A tryptophan sits on one of the helices of this target, a DUF3775 domain-containing protein from Sporosarcina, in a site otherwise rich in glutamates. Facing it is a 65-residue minibinder built from three helices. All structures and binding effects here come from computation rather than measurement, so they may be mistaken.

Target sequence: MKVYYSARRVVQGMMMSAERKVILLDMITFAKERRKLTVGEGIMTLSGATGFYDSESQIEEWEMSRKMYEYLMRLSFEDVKFVQTVMYMGRDETLEDGGDAVSLYNEVYSSLSWTAQDVEAEMIVEKMPLDEYLSRGLELMAA

Starting binder: MTDDEARRLLDEFEAALAAGNRREARRLRRIIFRAVVASDEPTSEFVRNAYFEIDRLFRAFRLYR

In silico complex, binder last:
Amino acid sequence: MKVYYSARRVVQGMMMSAERKVILLDMITFAKERRKLTVGEGIMTLSGATGFYDSESQIEEWEMSRKMYEYLMRLSFEDVKFVQTVMYMGRDETLEDGGDAVSLYNEVYSSLSWTAQDVEAEMIVEKMPLDEYLSRGLELMAA
Amino acid sequence: MTDDEARRLLDEFEAALAAGNRREARRLRRIIFRAVVASDEPTSEFVRNAYFEIDRLFRAFRLYR
């Protein structure tokens, strides 16, 4: 009979708690909405008009970027590190034969250096396509 | 951020791109990001438009890390 390690389950669950899953899903939703706003919408000419053109979609995209930044700044620094780690997992990683998602997360987390919450939040918000990176990272964490 | 500061920032950003200076371009983008996205203070239409142009170029040149 295999002994089930409940302490290990608790640590894994706290790494990807229900709250953290909601954070990832919220950020994915915001990033998908933002990406819709950037797809060819509001093709602007800054030619002879000196570039003071505001399209409705650029303003909405800007507002979504502000929303994401403010959302991340309301989290703990540790939660922002979690989001960024999952993002880089989704962008850069695959699970190797015999690896597990928790080990991969820890490797990526340990490979990153952290400056300050505002800097790290900015780096998350700047990514394109952020929704795809986070979604794939979430999938890897669920493996 | 004043309109004059934003104009200088945009000029410097474009010059950094022309020089291939990715580090400087990222530094300059951070400055306007803080003024426009990370700040609660109102921004002028000109400052917002400068940010929109810098952000567009930032994405087009794939300058994010």

The binder's second helix lies against the target's W62, S65, R66, Y69 and E122. Its third helix also meets W62, and its tail reaches the target loop around M128. Each variant edits the baseline, meaning the best design so far. Edited positions always belong to the binder.

## Variant 1: the tail

Y64 rests against the target's E126 and K127 and hydrogen bonds to the backbone of M128. Looking at Y64->N, the predicted binding verdict is favorable, and this becomes the baseline.

N64 gives up the ring's packing and makes a backbone-to-backbone hydrogen bond with M128. A smaller side chain may let the two main chains meet more comfortably, although a few contacts disappear elsewhere.

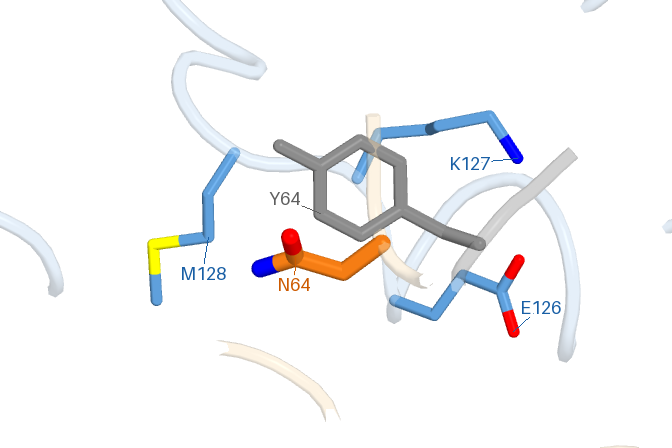
Y64->N beside the target's E126, K127 and M128, with the old side chain gray, the new one orange and target residues blue. Dashes in these pictures mark polar contacts in a single prediction; the text counts only contacts that most of the models share.

## Variant 2: helices one and two

Neither E14 on the first helix nor R34 on the second holds a steady contact with the target. With E14->K and R34->M, the binder is expected to bind much more tightly. Both edits are carried forward.

M34 settles against the target's Y69, D118 and E122, while K14 still has no lasting partner. Flexible, nonpolar methionine plausibly suits the tyrosine ring and the carbon stems of those acids, but the two edits are not tested separately.

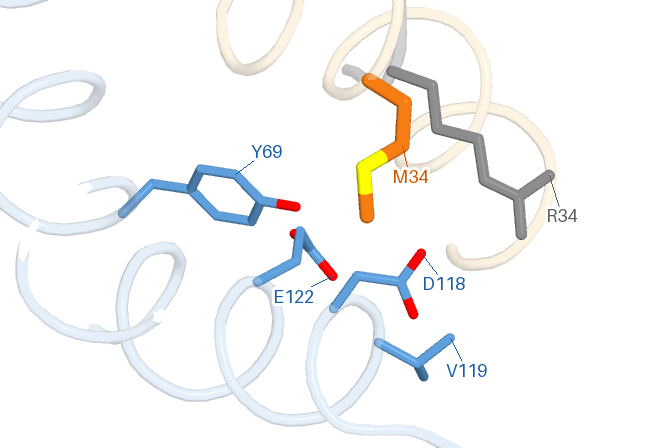
R34->M with the target's Y69, D118, V119 and E122.

## Variant 3: position 33

F33, on the second helix, nestles among the target's Y69, E122 and V125. If the binder is edited by F33->R, it is predicted to bind far less strongly.

The model finds no reliable bound arrangement. Arginine could in principle pair with E122, but this spot probably needs a nonpolar ring against Y69 and V125 more than it needs a charge.

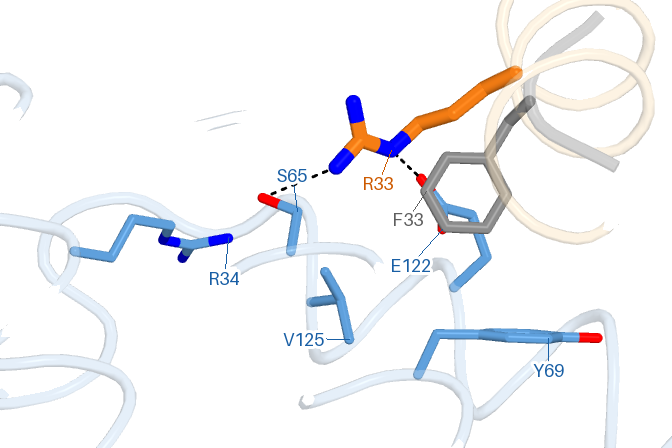
F33->R with the target's R34, S65, Y69, E122 and V125.

## Variant 4: positions 30 and 65

R30 leans on the target's V119 and forms a salt bridge with E122, while the binder's R65 hydrogen bonds through its backbone to the target's R91. The computed affinity of the R30->F, R65->Y variant comes out even with the baseline, which stays.

F30 covers D118, V119 and E122. Y65 keeps the backbone bond and adds contact with M128 and P129. The extra packing may simply offset the lost salt bridge.

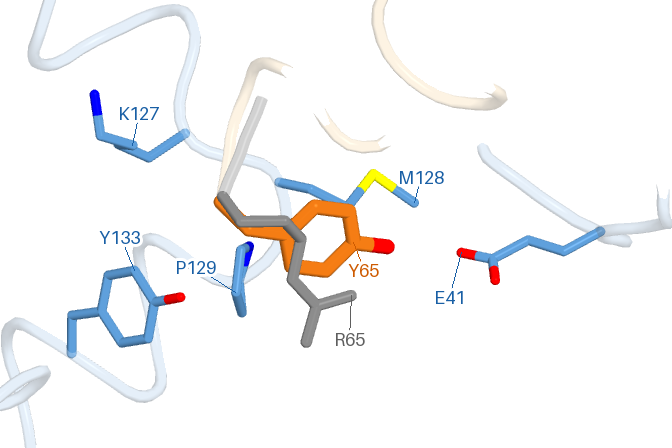
R65->Y with the target's E41, K127, M128, P129 and Y133.

## Variant 5: positions 34 and 64

M34 touches the target's Y69, D118 and E122, and N64 bonds to the M128 backbone. Versus the baseline, the M34->L, N64->V variant is predicted to be the much weaker binder.

No dependable complex emerges. Both replacements are branched: leucine may fit less easily than methionine, and valine may restrict the tail's backbone. Either could be responsible.

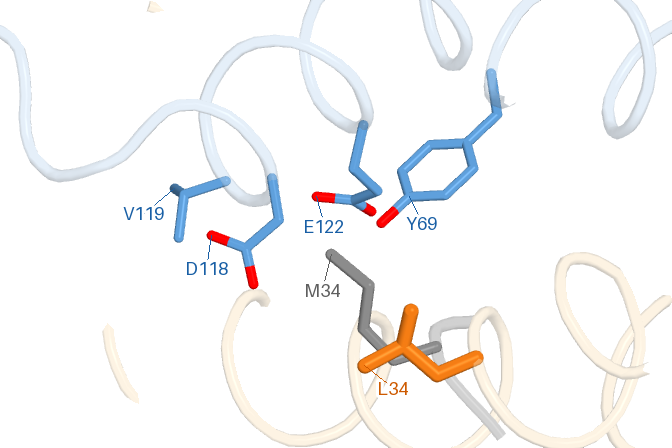
M34->L with the target's Y69, D118, V119 and E122.

## Variant 6: positions 33 and 37

F33 sits against the target's Y69, E122 and V125, and V37, a helical turn away, against W62, S65 and R66. In the modelled complex, F33->Y with V37->E is a strongly affinity-reducing change.

The binder's placement becomes uncertain. Both edits put polar groups into closely packed positions, where shedding water is probably costly, even with the target's R66 nearby to pair with a glutamate.

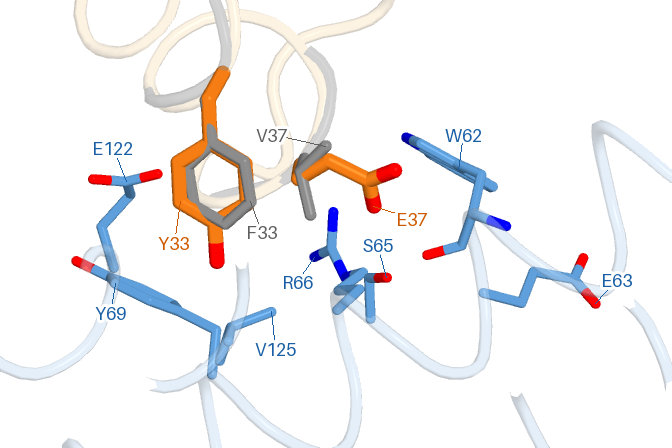
F33->Y and V37->E laid onto the earlier design's pose, with the target's W62, E63, S65, R66, Y69, E122 and V125.

## Variant 7: positions 30 and 52

R30 contacts the target's V119 and pairs with E122, and the binder's F52, on the third helix, lies against Q58 and W62. Looking at R30->A with F52->R, the predicted verdict is neutral, and neither edit is kept.

A30 still touches E122. R52 maintains the packing on Q58 and W62 and adds a hydrogen bond to Q58. For a second time, the salt bridge at position 30 appears dispensable, though a partner edit could be compensating.

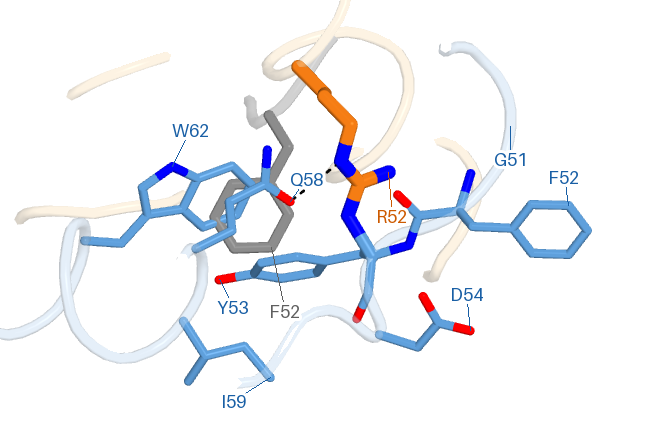
F52->R with the target's G51, F52, Y53, D54, Q58, I59 and W62.

## Variant 8: positions 26 and 34

R26, on the second helix, forms a salt bridge with the target's E126 and sits near the like-charged K127. M34 lies on Y69, D118 and E122. With R26->N and M34->W, the binder is expected to bind far less tightly.

The prediction settles on no convincing pose. Rigid tryptophan may fail to fit where methionine can bend, as suspected for leucine, but the loss of R26's charge could matter too.

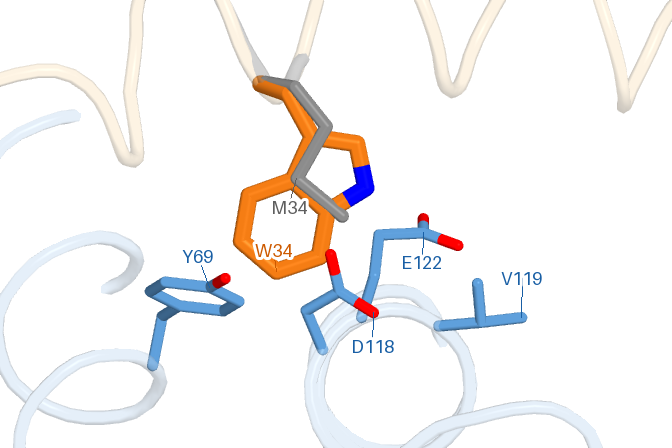
M34->W laid onto the earlier design's pose, with the target's Y69, D118, V119 and E122.

## Variant 9: positions 29 and 58

R29, on the second helix, makes salt bridges with the target's E122 and E126, and F58, on the third, rests on E126. If the binder is edited by R29->K and F58->L, it is predicted to bind about as strongly, so the baseline holds.

K29 pairs only with E126, and L58 loses steady touch with the target. This suggests that neither the bridge to E122 nor the ring at 58 is essential.

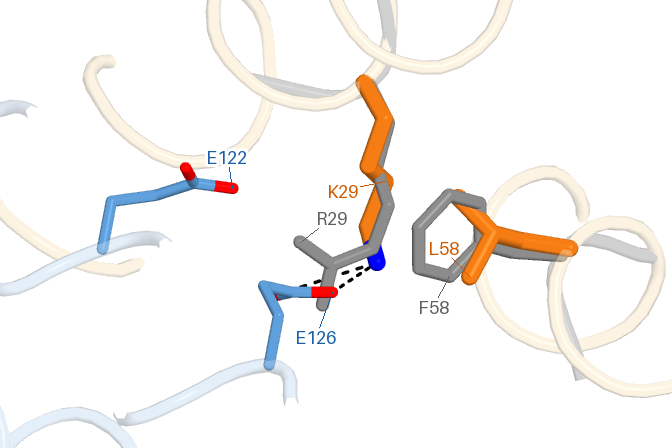
R29->K and F58->L with the target's E122 and E126.

## Variant 10: positions 55 and 56

On the third helix, D55 sits close to the target's E61, acid beside acid, and R56 lies against Y53. The computed affinity of the D55->N, R56->G variant comes out ahead, making it the new baseline.

N55 and G56 only graze the target. Elsewhere, the binder's L17 and L57 gain contact with L46 and T45 respectively, and R59 forms a salt bridge with E41. Removing repulsion and bulk may together let that target loop come closer.

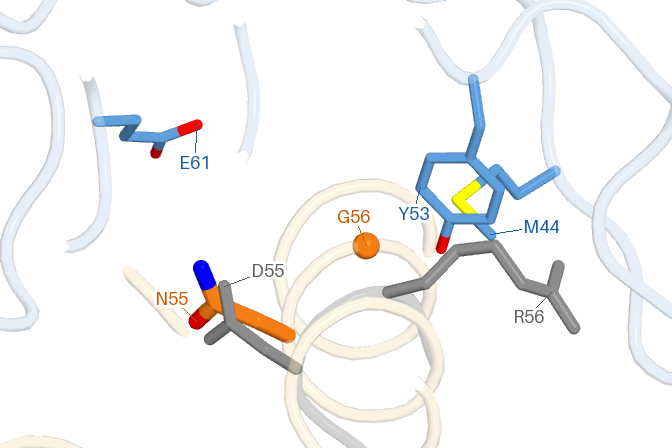
R56->G and D55->N with the target's M44, Y53 and E61.

## Variant 11: positions 52 and 57

The binder's F52 touches the target's Q58, I59 and W62 and makes a backbone hydrogen bond to Y53. L57 lies along M44, T45 and L46. Versus the baseline, the F52->G, L57->R variant is predicted to be an equally good binder, and it is set aside.

Both new residues make only faint contact. The binder's M34, Y51 and R59 pick up packing, which may compensate, but the contacts don't fully explain the tolerance.

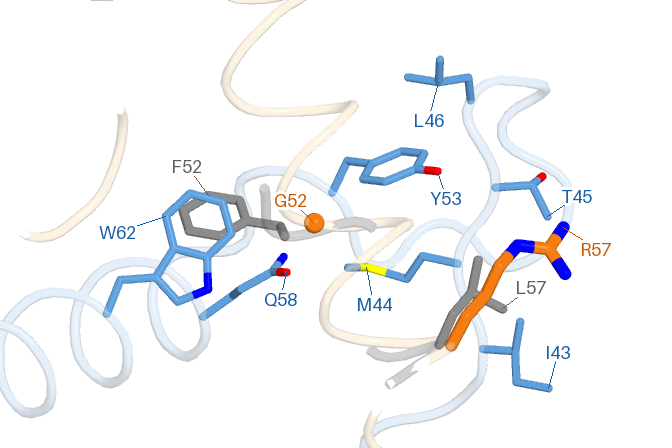
F52->G and L57->R with the target's I43, M44, T45, L46, Y53, Q58 and W62.

## Variant 12: position 29

R29 still bridges the target's E122 and E126. In the modelled complex, R29->Y is an affinity-enhancing change, and it joins the baseline.

Y29 lies against E126, and the binder's N55 now hydrogen bonds to E61. Exposed salt bridges often contribute little because water competes for the charges. A ring covering the glutamate's stem may offer more than either arginine or lysine.

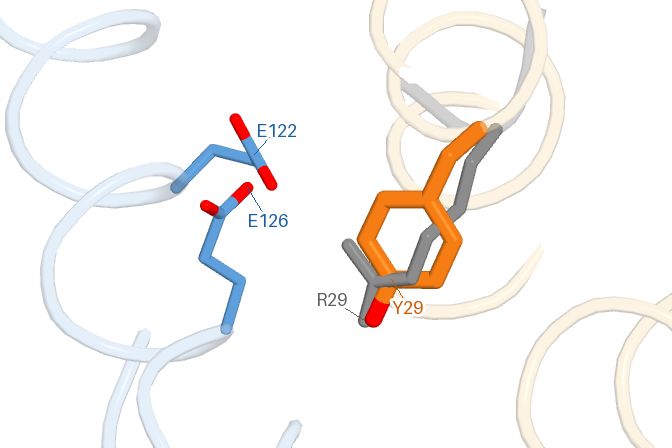
R29->Y with the target's E122 and E126.

## Variant 13: position 53

E53, on the third helix, just brushes the target's M44 and Y53. Looking at E53->D, the predicted verdict is neutral, leaving the baseline unchanged.

D53 grazes only M44, and the bond from the binder's N55 to E61 drops out. Shortening a side chain so loosely engaged probably changes little.

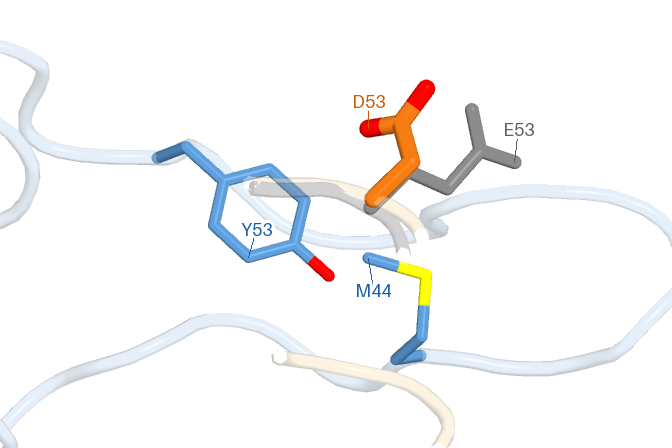
E53->D with the target's M44 and Y53.

## Variant 14: position 64

N64 holds the tail to the target's M128, backbone to backbone. With N64->D, the binder is expected to bind about as tightly, so asparagine stays.

D64 preserves that bond and also leans on M128. The two residues are nearly identical in shape, so size and backbone geometry seem to matter more here than charge.

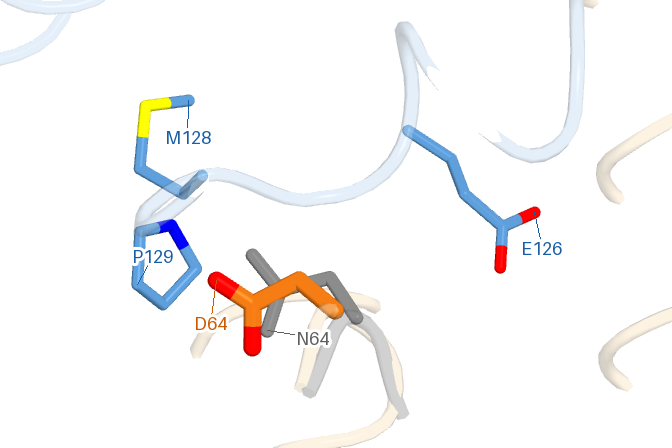
N64->D with the target's E126, M128 and P129.

## Variant 15: position 52

The binder's F52 fits against the target's Q58, I59 and W62. If the binder is edited by F52->Q, it is predicted to bind much less strongly.

Q52 makes only glancing contact, and the hydrogen bonds from the binder's V36 to W62 and N55 to E61 vanish. Lost packing is an incomplete explanation, since glycine here was tolerated alongside L57->R. The contacts don't resolve that difference.

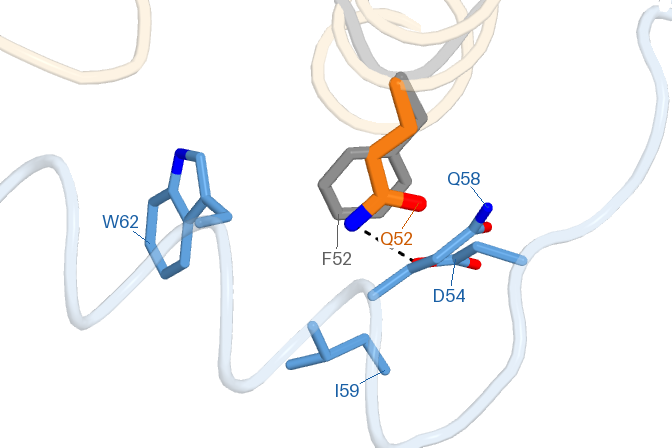
F52->Q with the target's D54, Q58, I59 and W62.

## Variant 16: a ring at 53

E53 has only its light contact with the target's M44 and Y53. The computed affinity of the E53->W variant comes out even, and the edit is not kept.

W53 spreads over M44, G48 and A49. Since a short acid and a large ring fare alike, this position probably contributes little, even when it touches more of the target.

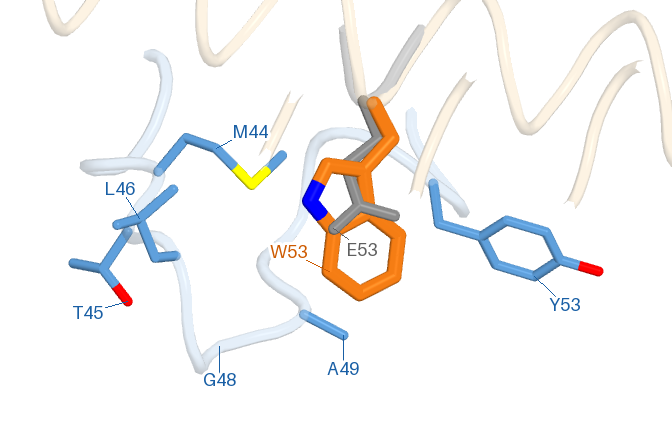
E53->W with the target's M44, T45, L46, G48, A49 and Y53.

## Variant 17: position 17

L17, on the first helix, meets the target's L46. Versus the baseline, the L17->I variant is predicted to bind about equally well, so leucine remains.

I17 keeps the same partner. This nonpolar contact seems indifferent to where the side chain branches.

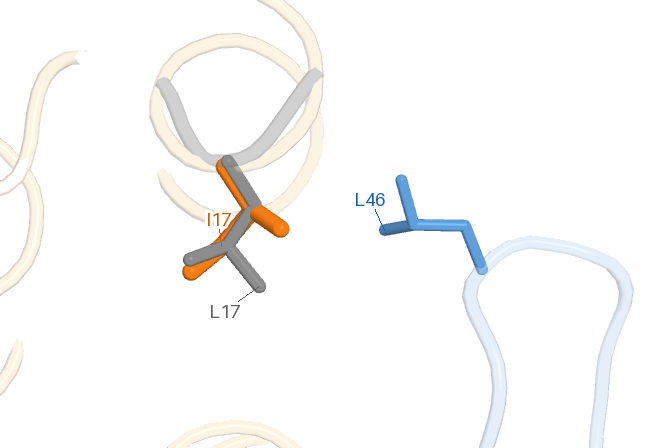
L17->I with the target's L46.

## Variant 18: positions 48 and 51

On the third helix, R48 lies against the target's W62, and Y51 lightly touches it. In the modelled complex, R48->Q with Y51->N is a strongly affinity-reducing change.

Both replacements scarcely reach W62, and the binder's V36 loses its backbone hydrogen bond to it. The shorter side chains probably leave the tryptophan poorly covered, though their individual shares are unknown.

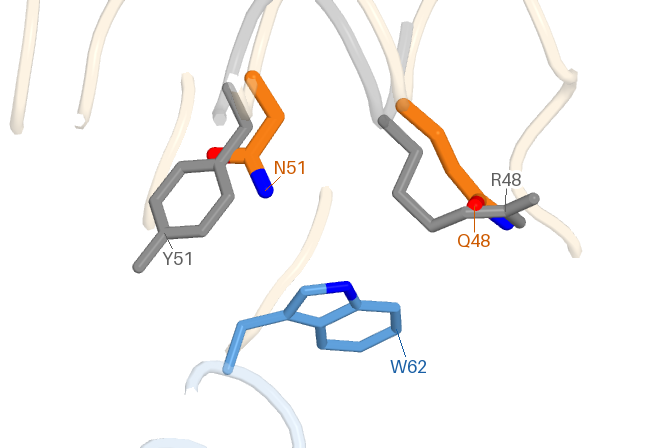
R48->Q and Y51->N with the target's W62.

## What this target wants

The best design overall is variant 12, which carries E14->K, R29->Y, R34->M, D55->N, R56->G and Y64->N. It is predicted to bind far better than the starting binder, with a confidently modelled interface.

Final binder: MTDDEARRLLDEFKAALAAGNRREARRLYRIIFMAVVASDEPTSEFVRNAYFEINGLFRAFRLNR

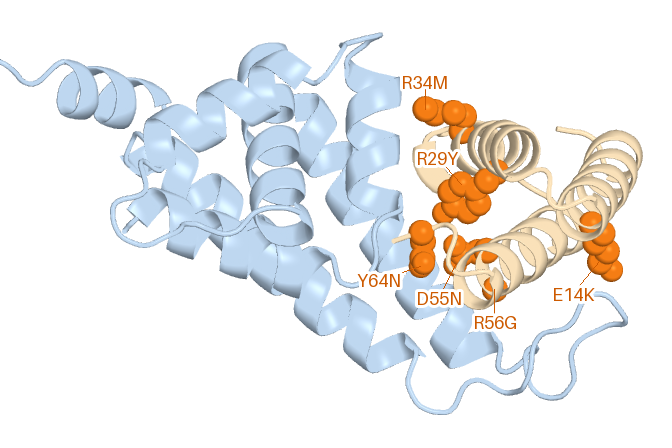
The final complex, with the target pale blue, the binder pale orange and side chains that differ from the start as orange spheres.

The predictions favor nonpolar packing along the second helix: phenylalanine at 33 against the target's Y69, E122 and V125, flexible methionine at 34, and valine at 37 against S65 and R66. Arginine at 33 is strongly disfavored, as are the paired edits that add polarity at 33 and 37 or put leucine or tryptophan at 34.

Around the target's W62, they favor keeping the binder's R48, Y51 and F52. Shortening the first two together, or placing glutamine at 52, carries a large predicted cost.

The target's glutamates need not all be met with positive charge. Tyrosine at 29 is preferred to arginine, and position 30 appears permissive. Near E61, neutral asparagine at 55 is favored in combination with glycine at 56, while the tail suits a small asparagine or aspartate at 64 that bonds to the M128 backbone. Added contact at 53 brings no predicted benefit, so the priority is to preserve the fit around the target's W62, Y69 and E122.